Nanobody design against an XRE-family transcriptional regulator

The nanobody covers a surface of short helices and connecting loops on a Hyphomicrobiales transcriptional regulator with an XRE-family helix-turn-helix domain. On this surface, leucine, methionine and valine side chains lie among charged residues and exposed backbone.

Target sequence: MSDTKKAPNDVDRHVGTRIRMRRTMLGMSQEKLGEALGITFQQVQKYEKGTNRVSASRLQQISTTLGVTIDYFYAGAEAATAGAGGFAEGAAAPYEADILTGESLKLLRSFNKIRDARVRRKLAELAAAIAGSSDE

Starting nanobody: QVQLVESGGGLVQAGGSLRLSCAASGYTSSINVMGWYRQAPGKERELVAGIIIVSGLTYYADSVKGRFTISRDNAKNTVYLQMNSLKPEDTAVYYCAAELRGKYLKLYWGQGTQVTVSS

Folding the sequences together gives this model.
């Protein structure tokens, strides 16, 4: 029952992470994003940390500014709400930056739809084996 | 998949100018972002300039603001980087990059063009 107003939740943190990932992928500074949104870079930081909830109207503005649809910000949120929010929780930012390409996101979404944990484990093991043997 | 071809690199003396071009082909109607990155020996690849196609928003690395200008031909899938007041520190391989709509967080890269600024 931690859905009190004002308190950030795992979805707010996920959305903030997605904003940061998109901005960083573009190479855009927090100051530039703030300028484009008409807010301070400190407000951008709070959105990215998930300490401020992003209103629907602000998120639409952010989506247009960063050239994505709103669905982008919620990609993977089902896993977060289902207790798999550990994708970002405890994960170092470099790991998320390394694996969160468009292809990586598609893979993660499909992986999360697999109900059989044994199959998920074997798929993860296969991917690791391929990564270890294929460098280019 | 999209293909990117850079041109316009070369050797130029400090204080000079160069204009880079990047022509995109394949999946061009799906291009969402285009930009320029550079990588000097021993350094990580870094943003130089970018443009978000639908909004026209441009953004620049602090080190090139006021000296470099990114632009795009509205009728073509070509972006340009006008580089003025070049410094030896701008010496790098310059890469064109593009993002396709729906494939966020992935950039497609050209082969790169060398820019060398002599003192």
């Amino acid at each position: 029952m931690s859905d009190t107003k004002k308190a950030p939740n795992d979805v707010d943190r996920h959305v903030g992470t997605r904003i940061r990932m998109r901005r960083t992928m573009l190479g855009m500074s927090q100051e530039k994003l703030g300028e484009a949104l008409g807010i301070t870079f400190q407000q951008v930081q709070k959105y990215e940390k998930g300490t401020n909830r992003v209103s629907a109207s602000r998120l639409q503005q952010i989506s247009t500014t960063l050239g994505v649809t709103i669905d982008y910000f919620y990609a993977g949120a089902e896993a977060a709400t289902a207790g798999a929010g550990g994708f970002a929780e405890g994960a170092a930012a470099p790991y998320e930056a390394d694996i969160l390409t468009g292809e990586s996101l598609k893979l993660l979404r499909s992986f999360n739809k697999i109900r059989d944990a044994r199959v998920r484990r074997k798929l993860a093991e296969l991917a690791a084996a391929i990564a270890g043997s294929s460098d280019e | 998949q999209v293909q990117l071809v850079e041109s316009g690199g070369g050797l130029v003396q400090a204080g000079g100018s160069l204009r880079l071009s990047c022509a995109a082909s394949g999946y061009t109607s799906s291009i969402n972002v285009m930009g320029w990155y550079r990588q000097a020996p021993g350094k990580e690849r870094e943003l130089v300039a970018g443009i978000i196609i639908v909004s026209g928003l441009t953004y620049y690395a602090d080190s090139v603001k006021g000296r470099f200008t990114i632009s795009r031909d509205n009728a073509k899938n070509t972006v340009y980087l006008q580089m003025n007041s070049l410094k030896p520190e701008d010496t790098a391989v310059y890469y064109c990059a593009a993002e396709l709509r729906g494939k966020y967080l992935k950039l497609y890269w050209g082969q790169g063009t060398q820019v060398t600024v002599s003192s």

Every structure and effect described here comes from computer prediction, and none is measured. Residues are numbered sequentially along each chain, without an antibody numbering scheme. Mutations are always in the binder, and each variant is built on and compared with the running best, initially the starting nanobody.

1. Problem: The binder's Tyr59, in CDR2, rests against the target's Leu26, Met28 and Lys32. Suppose Tyr59Phe is present. Is the nanobody predicted to become a poorer binder? Solution: Yes, a poorer one, and the mutation is dropped. The model no longer places the binder with confidence. Phenylalanine keeps the ring and lacks only the hydroxyl, so that group seems to matter, although the original contacts do not show why.

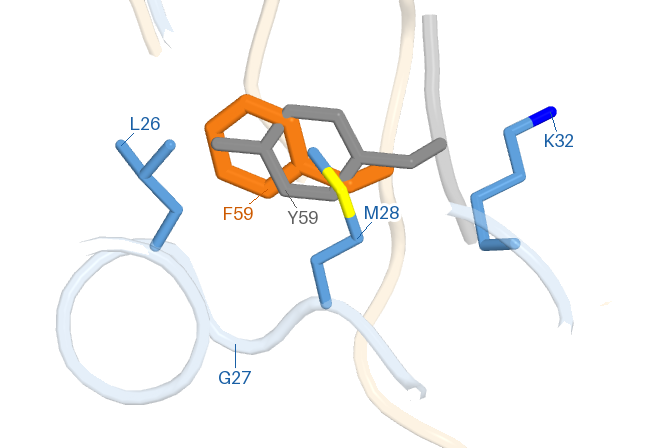
Tyr59Phe beside target Leu26, Gly27, Met28 and Lys32, with the old side chain gray, the new one orange and target residues blue. Only one of the repeated predictions is pictured each time, with dashes for its possible hydrogen bonds; the text follows the consensus of the predictions, so the two can differ.

2. Problem: Lys103 and Lys106, in CDR3, have no lasting contact with the target. How do Lys103Ser and Lys106Leu together change predicted affinity? Solution: They raise it, and this variant becomes the running best. Ser103 stays clear of the target, while Leu106 grazes target Asn112. The binder shifts, losing its Tyr37 hydrogen bond to the target's Met25 backbone and its Leu107 packing on Met25. Shedding positive charge near an arginine-rich target may help, but neither mutation can be credited separately here.

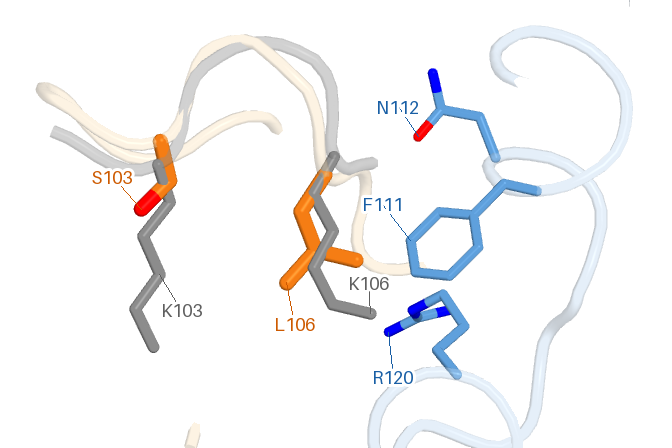
Lys103Ser and Lys106Leu with target Phe111, Asn112 and Arg120, the old binder laid onto the new pose.

3. Problem: Val33, in CDR1, packs against the target's Leu26. If only variants with better predicted binding are kept, does Val33Ile qualify? Solution: It does not; predicted binding falls sharply, and no reliable pose emerges. Isoleucine is also hydrophobic and only one carbon larger, which suggests there is little spare room beside Leu26.

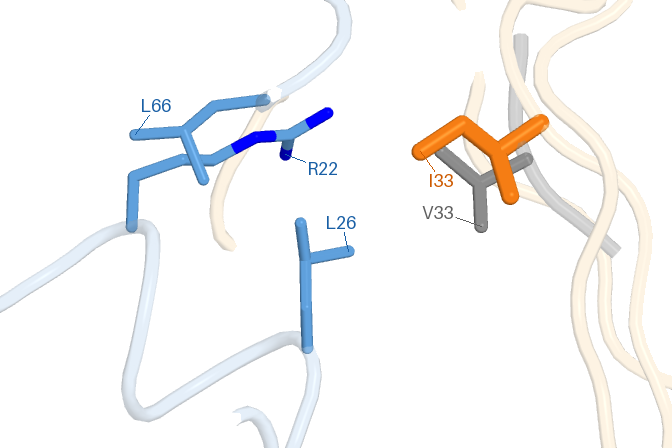
Val33Ile with target Arg22, Leu26 and Leu66.

4. Problem: Asn32, in CDR1, hydrogen-bonds to the backbone of target Gly67, and Tyr104, in CDR3, lies against target Val68 and Tyr72. Suppose Asn32Gln and Tyr104Asp are both present. Is poorer binding expected? Solution: Yes, far poorer, and the pair is discarded. The binder's placement becomes uncertain. Glutamine may overreach the backbone partner, and aspartate replaces a broad ring with a small charged group. Either or both could be responsible.

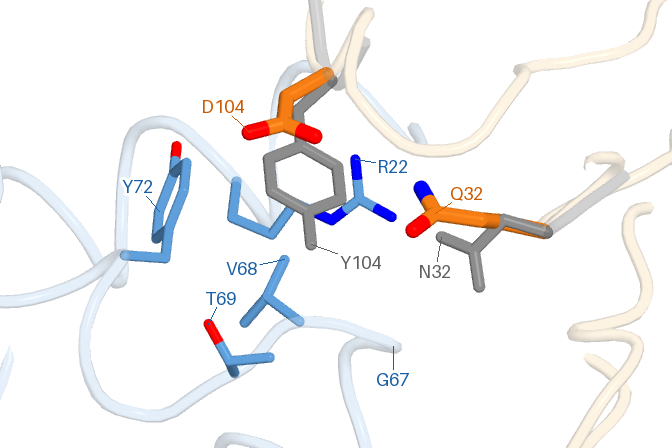
Asn32Gln and Tyr104Asp with target Arg22, Gly67, Val68, Thr69 and Tyr72, laid onto the earlier design's pose.

5. Problem: Glu99, in CDR3, forms a salt bridge with the target's Arg22. How does Glu99Arg change predicted affinity? Solution: It lowers it greatly, so Glu99 stays. The model finds no convincing arrangement of the two proteins. The likely cause is loss of the salt bridge, compounded by setting one positive charge against another.

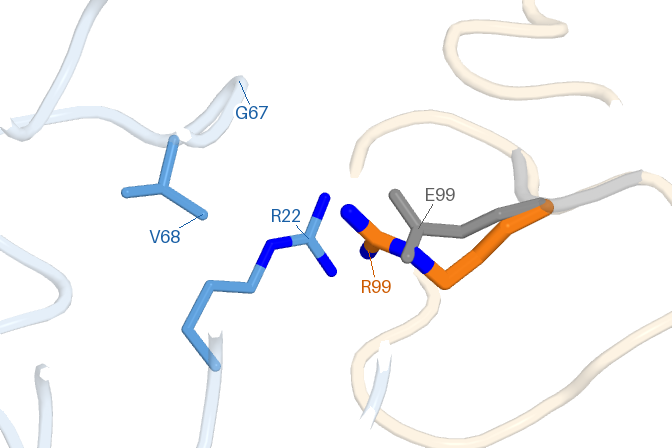
Glu99Arg with target Arg22, Gly67 and Val68, laid onto the earlier design's pose.

6. Problem: Leu57, in CDR2, sits against the target's Ala36 and Thr65. Does Leu57Arg qualify as a predicted improvement? Solution: It does not; computed binding drops steeply, and the pose is no longer dependable. A long, charged side chain probably fits badly against these small, uncharged residues, and nearby target Lys32 may repel it.

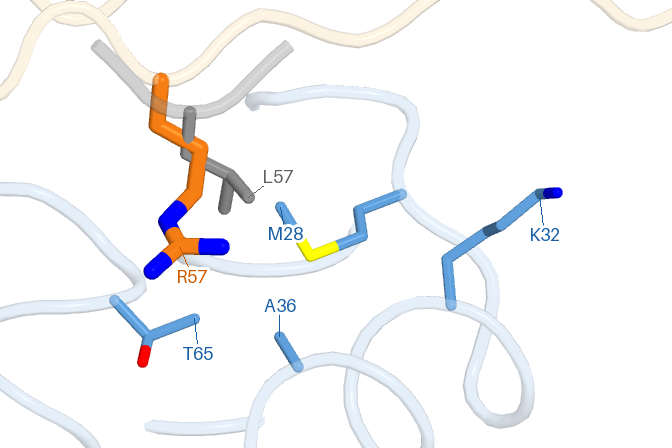
Leu57Arg with target Met28, Lys32, Ala36 and Thr65.

7. Problem: The binder's Leu106 only brushes the target's Asn112. Suppose Leu106Tyr is present. Is the nanobody predicted to bind more poorly? Solution: No, about as well as before, and the running best keeps leucine. Tyr106 packs against target Phe111. Aromatic rings can pair well, but this contact brings no clear gain, perhaps because it lies outside the main patch.

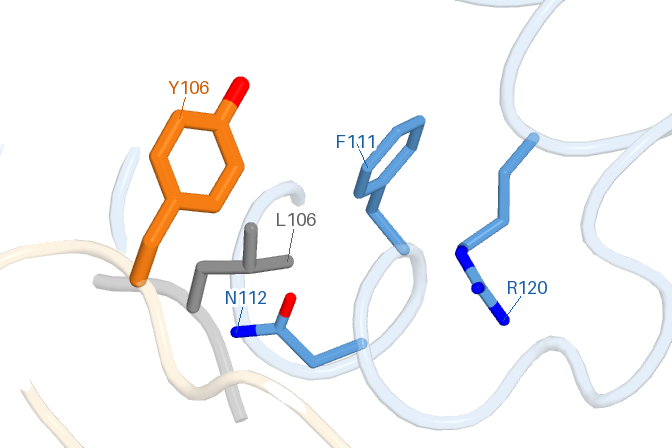
Leu106Tyr with target Phe111, Asn112 and Arg120.

8. Problem: Leu105, in CDR3, leans on the target's Met25. How does Leu105Gly change predicted affinity? Solution: It raises it, giving a new running best. The Gly105 backbone hydrogen-bonds to target Asn112. Packing also appears in CDR2, between binder Ile52 and target Leu26, binder Ser55 and target Thr64, and binder Leu57 and target Met28. Glycine's small size and flexibility may let the whole binder settle more closely, outweighing the lost leucine contact.

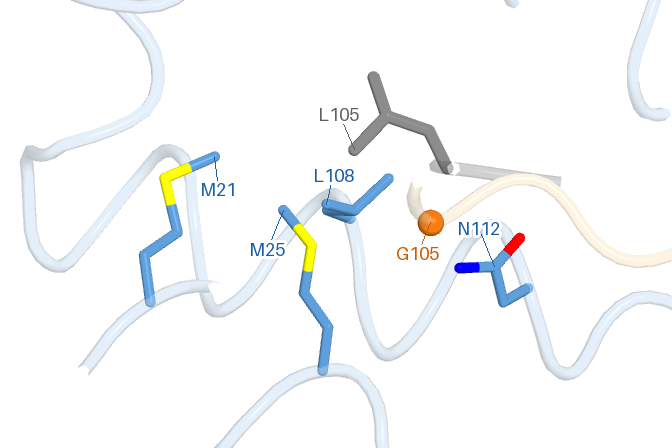
Leu105Gly with target Met21, Met25, Leu108 and Asn112.

9. Problem: The binder's Tyr104 now packs against target Arg22, Val68 and Tyr72. Does Tyr104Phe qualify on predicted binding? Solution: It does not; binding is computed to fall a long way. Phe104 keeps the contact with Tyr72 but loses the other two. The hydroxyl probably helps hold the ring in position, so an aromatic ring alone seems insufficient here.

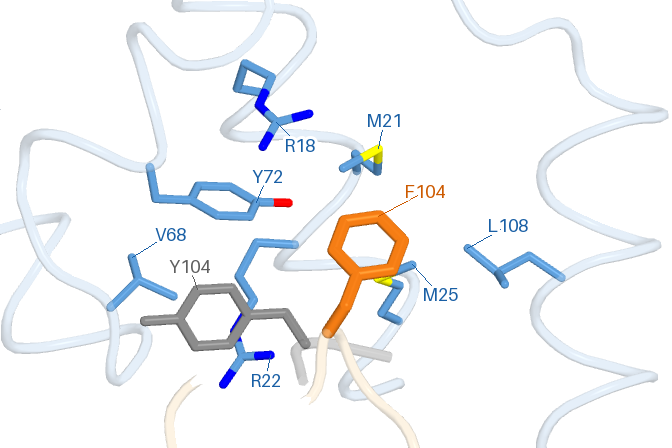
Tyr104Phe with target residues including Arg22, Met25, Val68 and Tyr72.

10. Problem: Ile52, in CDR2, touches target Leu26 and Leu66, and the binder's Leu106 now lies against target Phe111. Suppose Ile52Asp and Leu106Met are both present. Is poorer binding expected? Solution: Yes, far poorer, and neither is kept. No trustworthy pose remains. Burying a carboxylate between two leucines looks costlier than exchanging one hydrophobic side chain for another, but this variant does not separate the two effects.

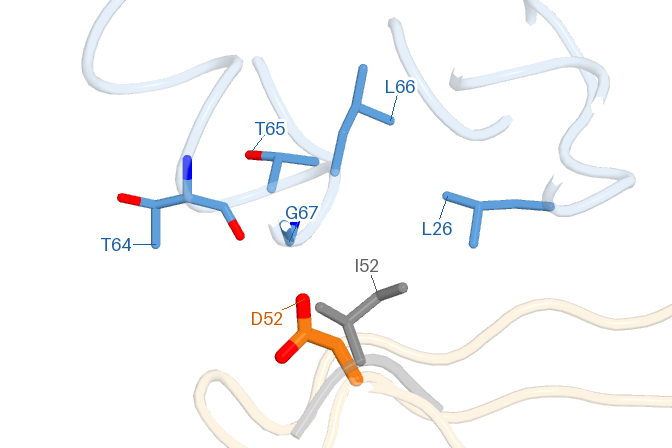
Ile52Asp with target Leu26, Thr64, Thr65, Leu66 and Gly67, laid onto the earlier design's pose.

11. Problem: The binder's Glu99 still pairs with target Arg22. How does Glu99Asp change predicted affinity? Solution: It lowers it greatly, and the model cannot settle on a pose. Aspartate keeps the charge but is one carbon shorter. Taken with Glu99Arg, this suggests that the salt bridge needs both a negative charge and glutamate's reach.

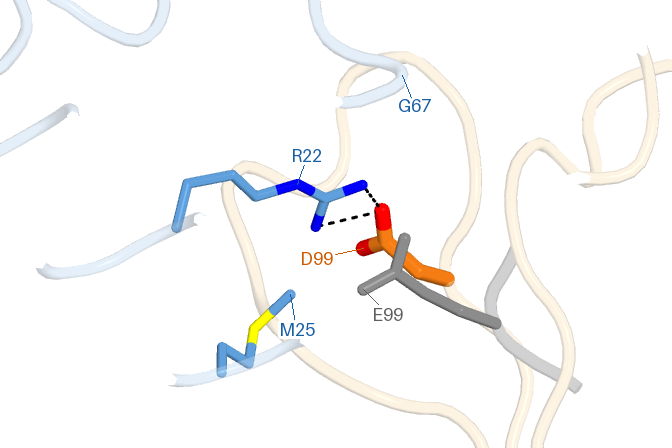
Glu99Asp with target Arg22, Met25 and Gly67.

12. Problem: The binder's Val33 contacts target Leu26, while its Tyr104 contacts target Arg22, Val68 and Tyr72. Does Val33Ile combined with Tyr104His qualify as a predicted improvement? Solution: It does not; predicted binding is much weaker, with the binder's position in doubt. Histidine's smaller, more polar ring may cover the site poorly. However, Val33Ile alone was very damaging in an earlier design, so histidine's share is unknown.

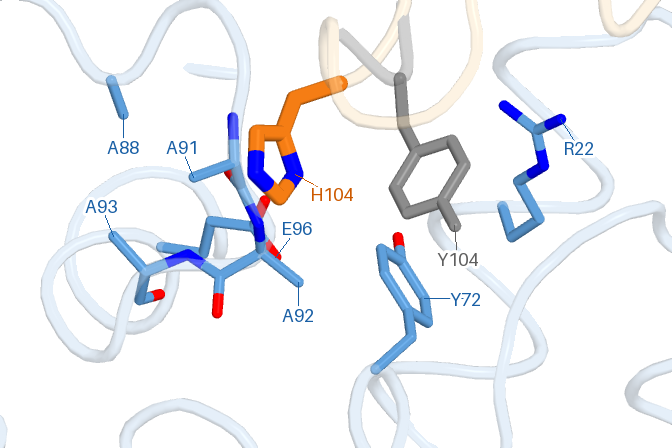
Tyr104His with target residues including Arg22, Tyr72 and Glu96, laid onto the earlier design's pose.

13. Problem: The binder's Leu57 now packs against target Met28, Lys32 and Ala36. Suppose Leu57Asp is present. Is the nanobody predicted to become a poorer binder? Solution: Yes, a much poorer one, with no credible pose. Aspartate might in principle pair with Lys32, but charges of both signs have now fared badly here. The position probably faces mostly nonpolar surface, including the hydrocarbon part of that lysine.

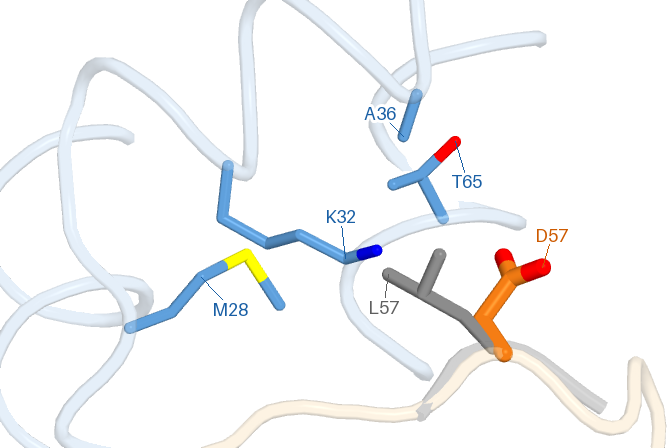
Leu57Asp with target Met28, Lys32, Ala36 and Thr65, laid onto the earlier design's pose.

14. Problem: The running best still has Leu57 against target Met28, Lys32 and Ala36. How does Leu57Val change predicted affinity? Solution: It raises it, and this variant becomes the running best. Val57 makes only light contact with those three residues and target Thr65, and binder Tyr59 stops packing on Lys32. Looser contacts do not readily explain a gain, though a compact, nonpolar side chain may relieve crowding without introducing a charge.

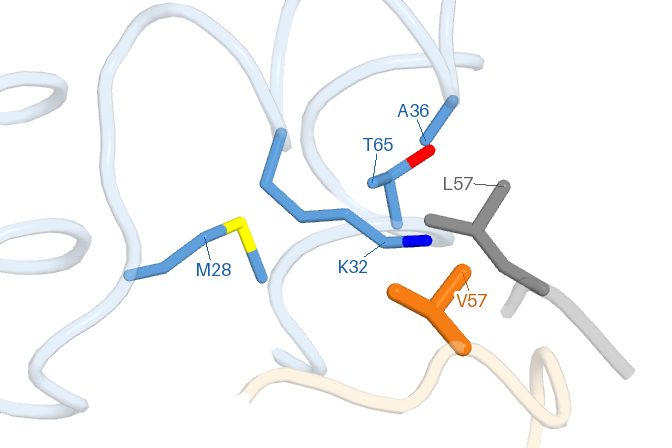
Leu57Val with target Met28, Lys32, Ala36 and Thr65.

15. Problem: Leu107, in CDR3, has no persistent contact with the target in the running best. Does Leu107Asp qualify on predicted binding? Solution: It does not; predicted binding drops heavily. Asp107 makes no stable contact either, but the binder shifts and its Tyr104 loses the packing on target Arg22. Leucine may support the shape of CDR3, acting on the interface indirectly.

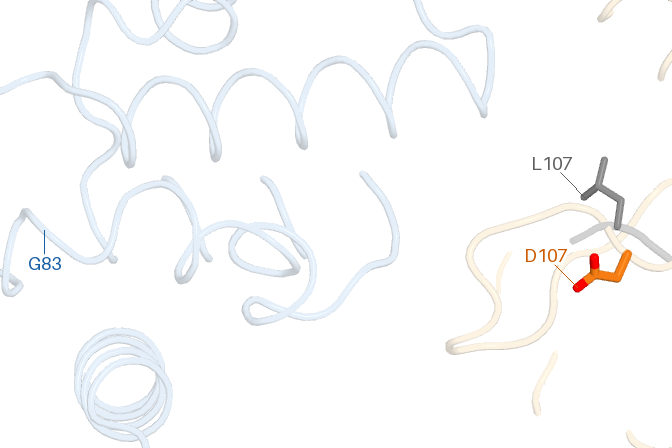
Leu107Asp with target Gly83.

16. Problem: At this stage the binder's Leu106 has no regular partner on the target. Suppose Leu106Lys restores the original residue. Is poorer binding expected? Solution: Yes, poorer, so leucine stays. Lys106 also lacks a partner, and the pose moves. Direct contacts do not explain the loss. Since tyrosine was tolerated, the position may prefer a bulky, uncharged residue, which suggests that Lys106Leu contributed to the gain in variant 2.

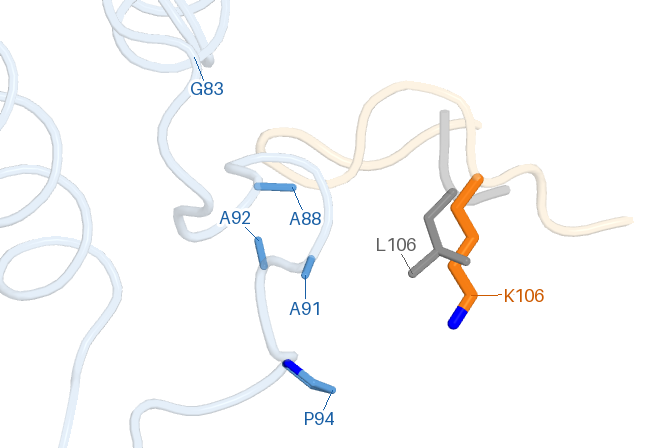
Leu106Lys with target Gly83, Ala88, Ala91, Ala92 and Pro94.

17. Problem: The binder's Leu107 remains without a steady hold on the target. How does Leu107Thr change predicted affinity? Solution: It lowers it, and the mutation is dropped. Thr107 gains no contact, while binder Tyr104 loses both its packing on target Arg22 and a hydrogen bond to the target's Thr69 backbone. Both smaller, polar replacements disturb Tyr104, supporting the inference that Leu107 helps position it.

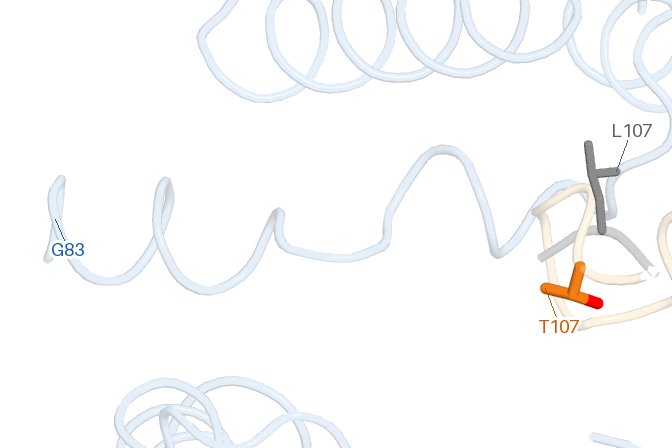
Leu107Thr with target Gly83.

The best design overall is variant 14, carrying Leu57Val, Lys103Ser, Leu105Gly and Lys106Leu. It is predicted to bind far better than the starting nanobody, and its interface is modelled with confidence.

Final nanobody: QVQLVESGGGLVQAGGSLRLSCAASGYTSSINVMGWYRQAPGKERELVAGIIIVSGVTYYADSVKGRFTISRDNAKNTVYLQMNSLKPEDTAVYYCAAELRGSYGLLYWGQGTQVTVSS

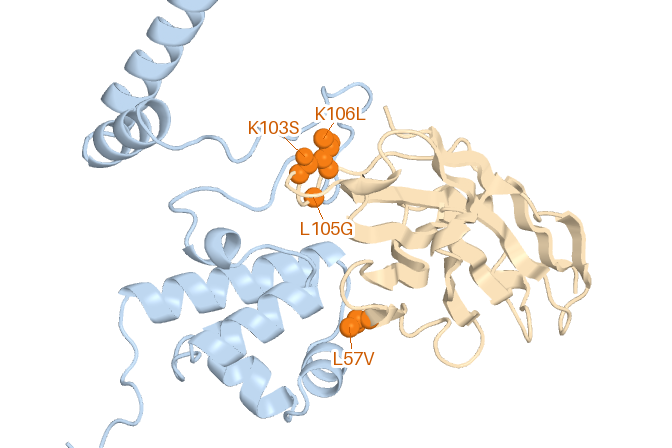
The whole final complex, with the target pale blue, the binder pale orange and side chains that differ from the start as orange spheres.

Against this target, the predictions favor a closely fitted hydrophobic center. Binder Val33, Ile52 and Tyr59 gather around target Leu26, with Ile52 also reaching Leu66 and Tyr59 reaching Gly27 and Met28. Framework Leu47 covers Gly27 as well. Around this center, binder Asn32 and Ser55 hydrogen-bond to the backbone of target Gly67 and Thr64, respectively, and the backbone of binder Thr58 bonds to target Lys32. In CDR3, the predictions favor glutamate at 99 to reach target Arg22, and tyrosine at 104 to pack on Arg22, Val68 and Tyr72 and bond to the Thr69 backbone.

Elsewhere in the binder, they favor a compact nonpolar residue at 57, glycine at 105, a bulky uncharged residue at 106 and leucine at 107. They disfavor either charge at 57, lysine at 106 and small polar residues at 107. Even conservative changes at the main contacts are predicted to be costly, so avoid enlarging Val33, shortening Glu99 or removing the hydroxyl from Tyr59 or Tyr104.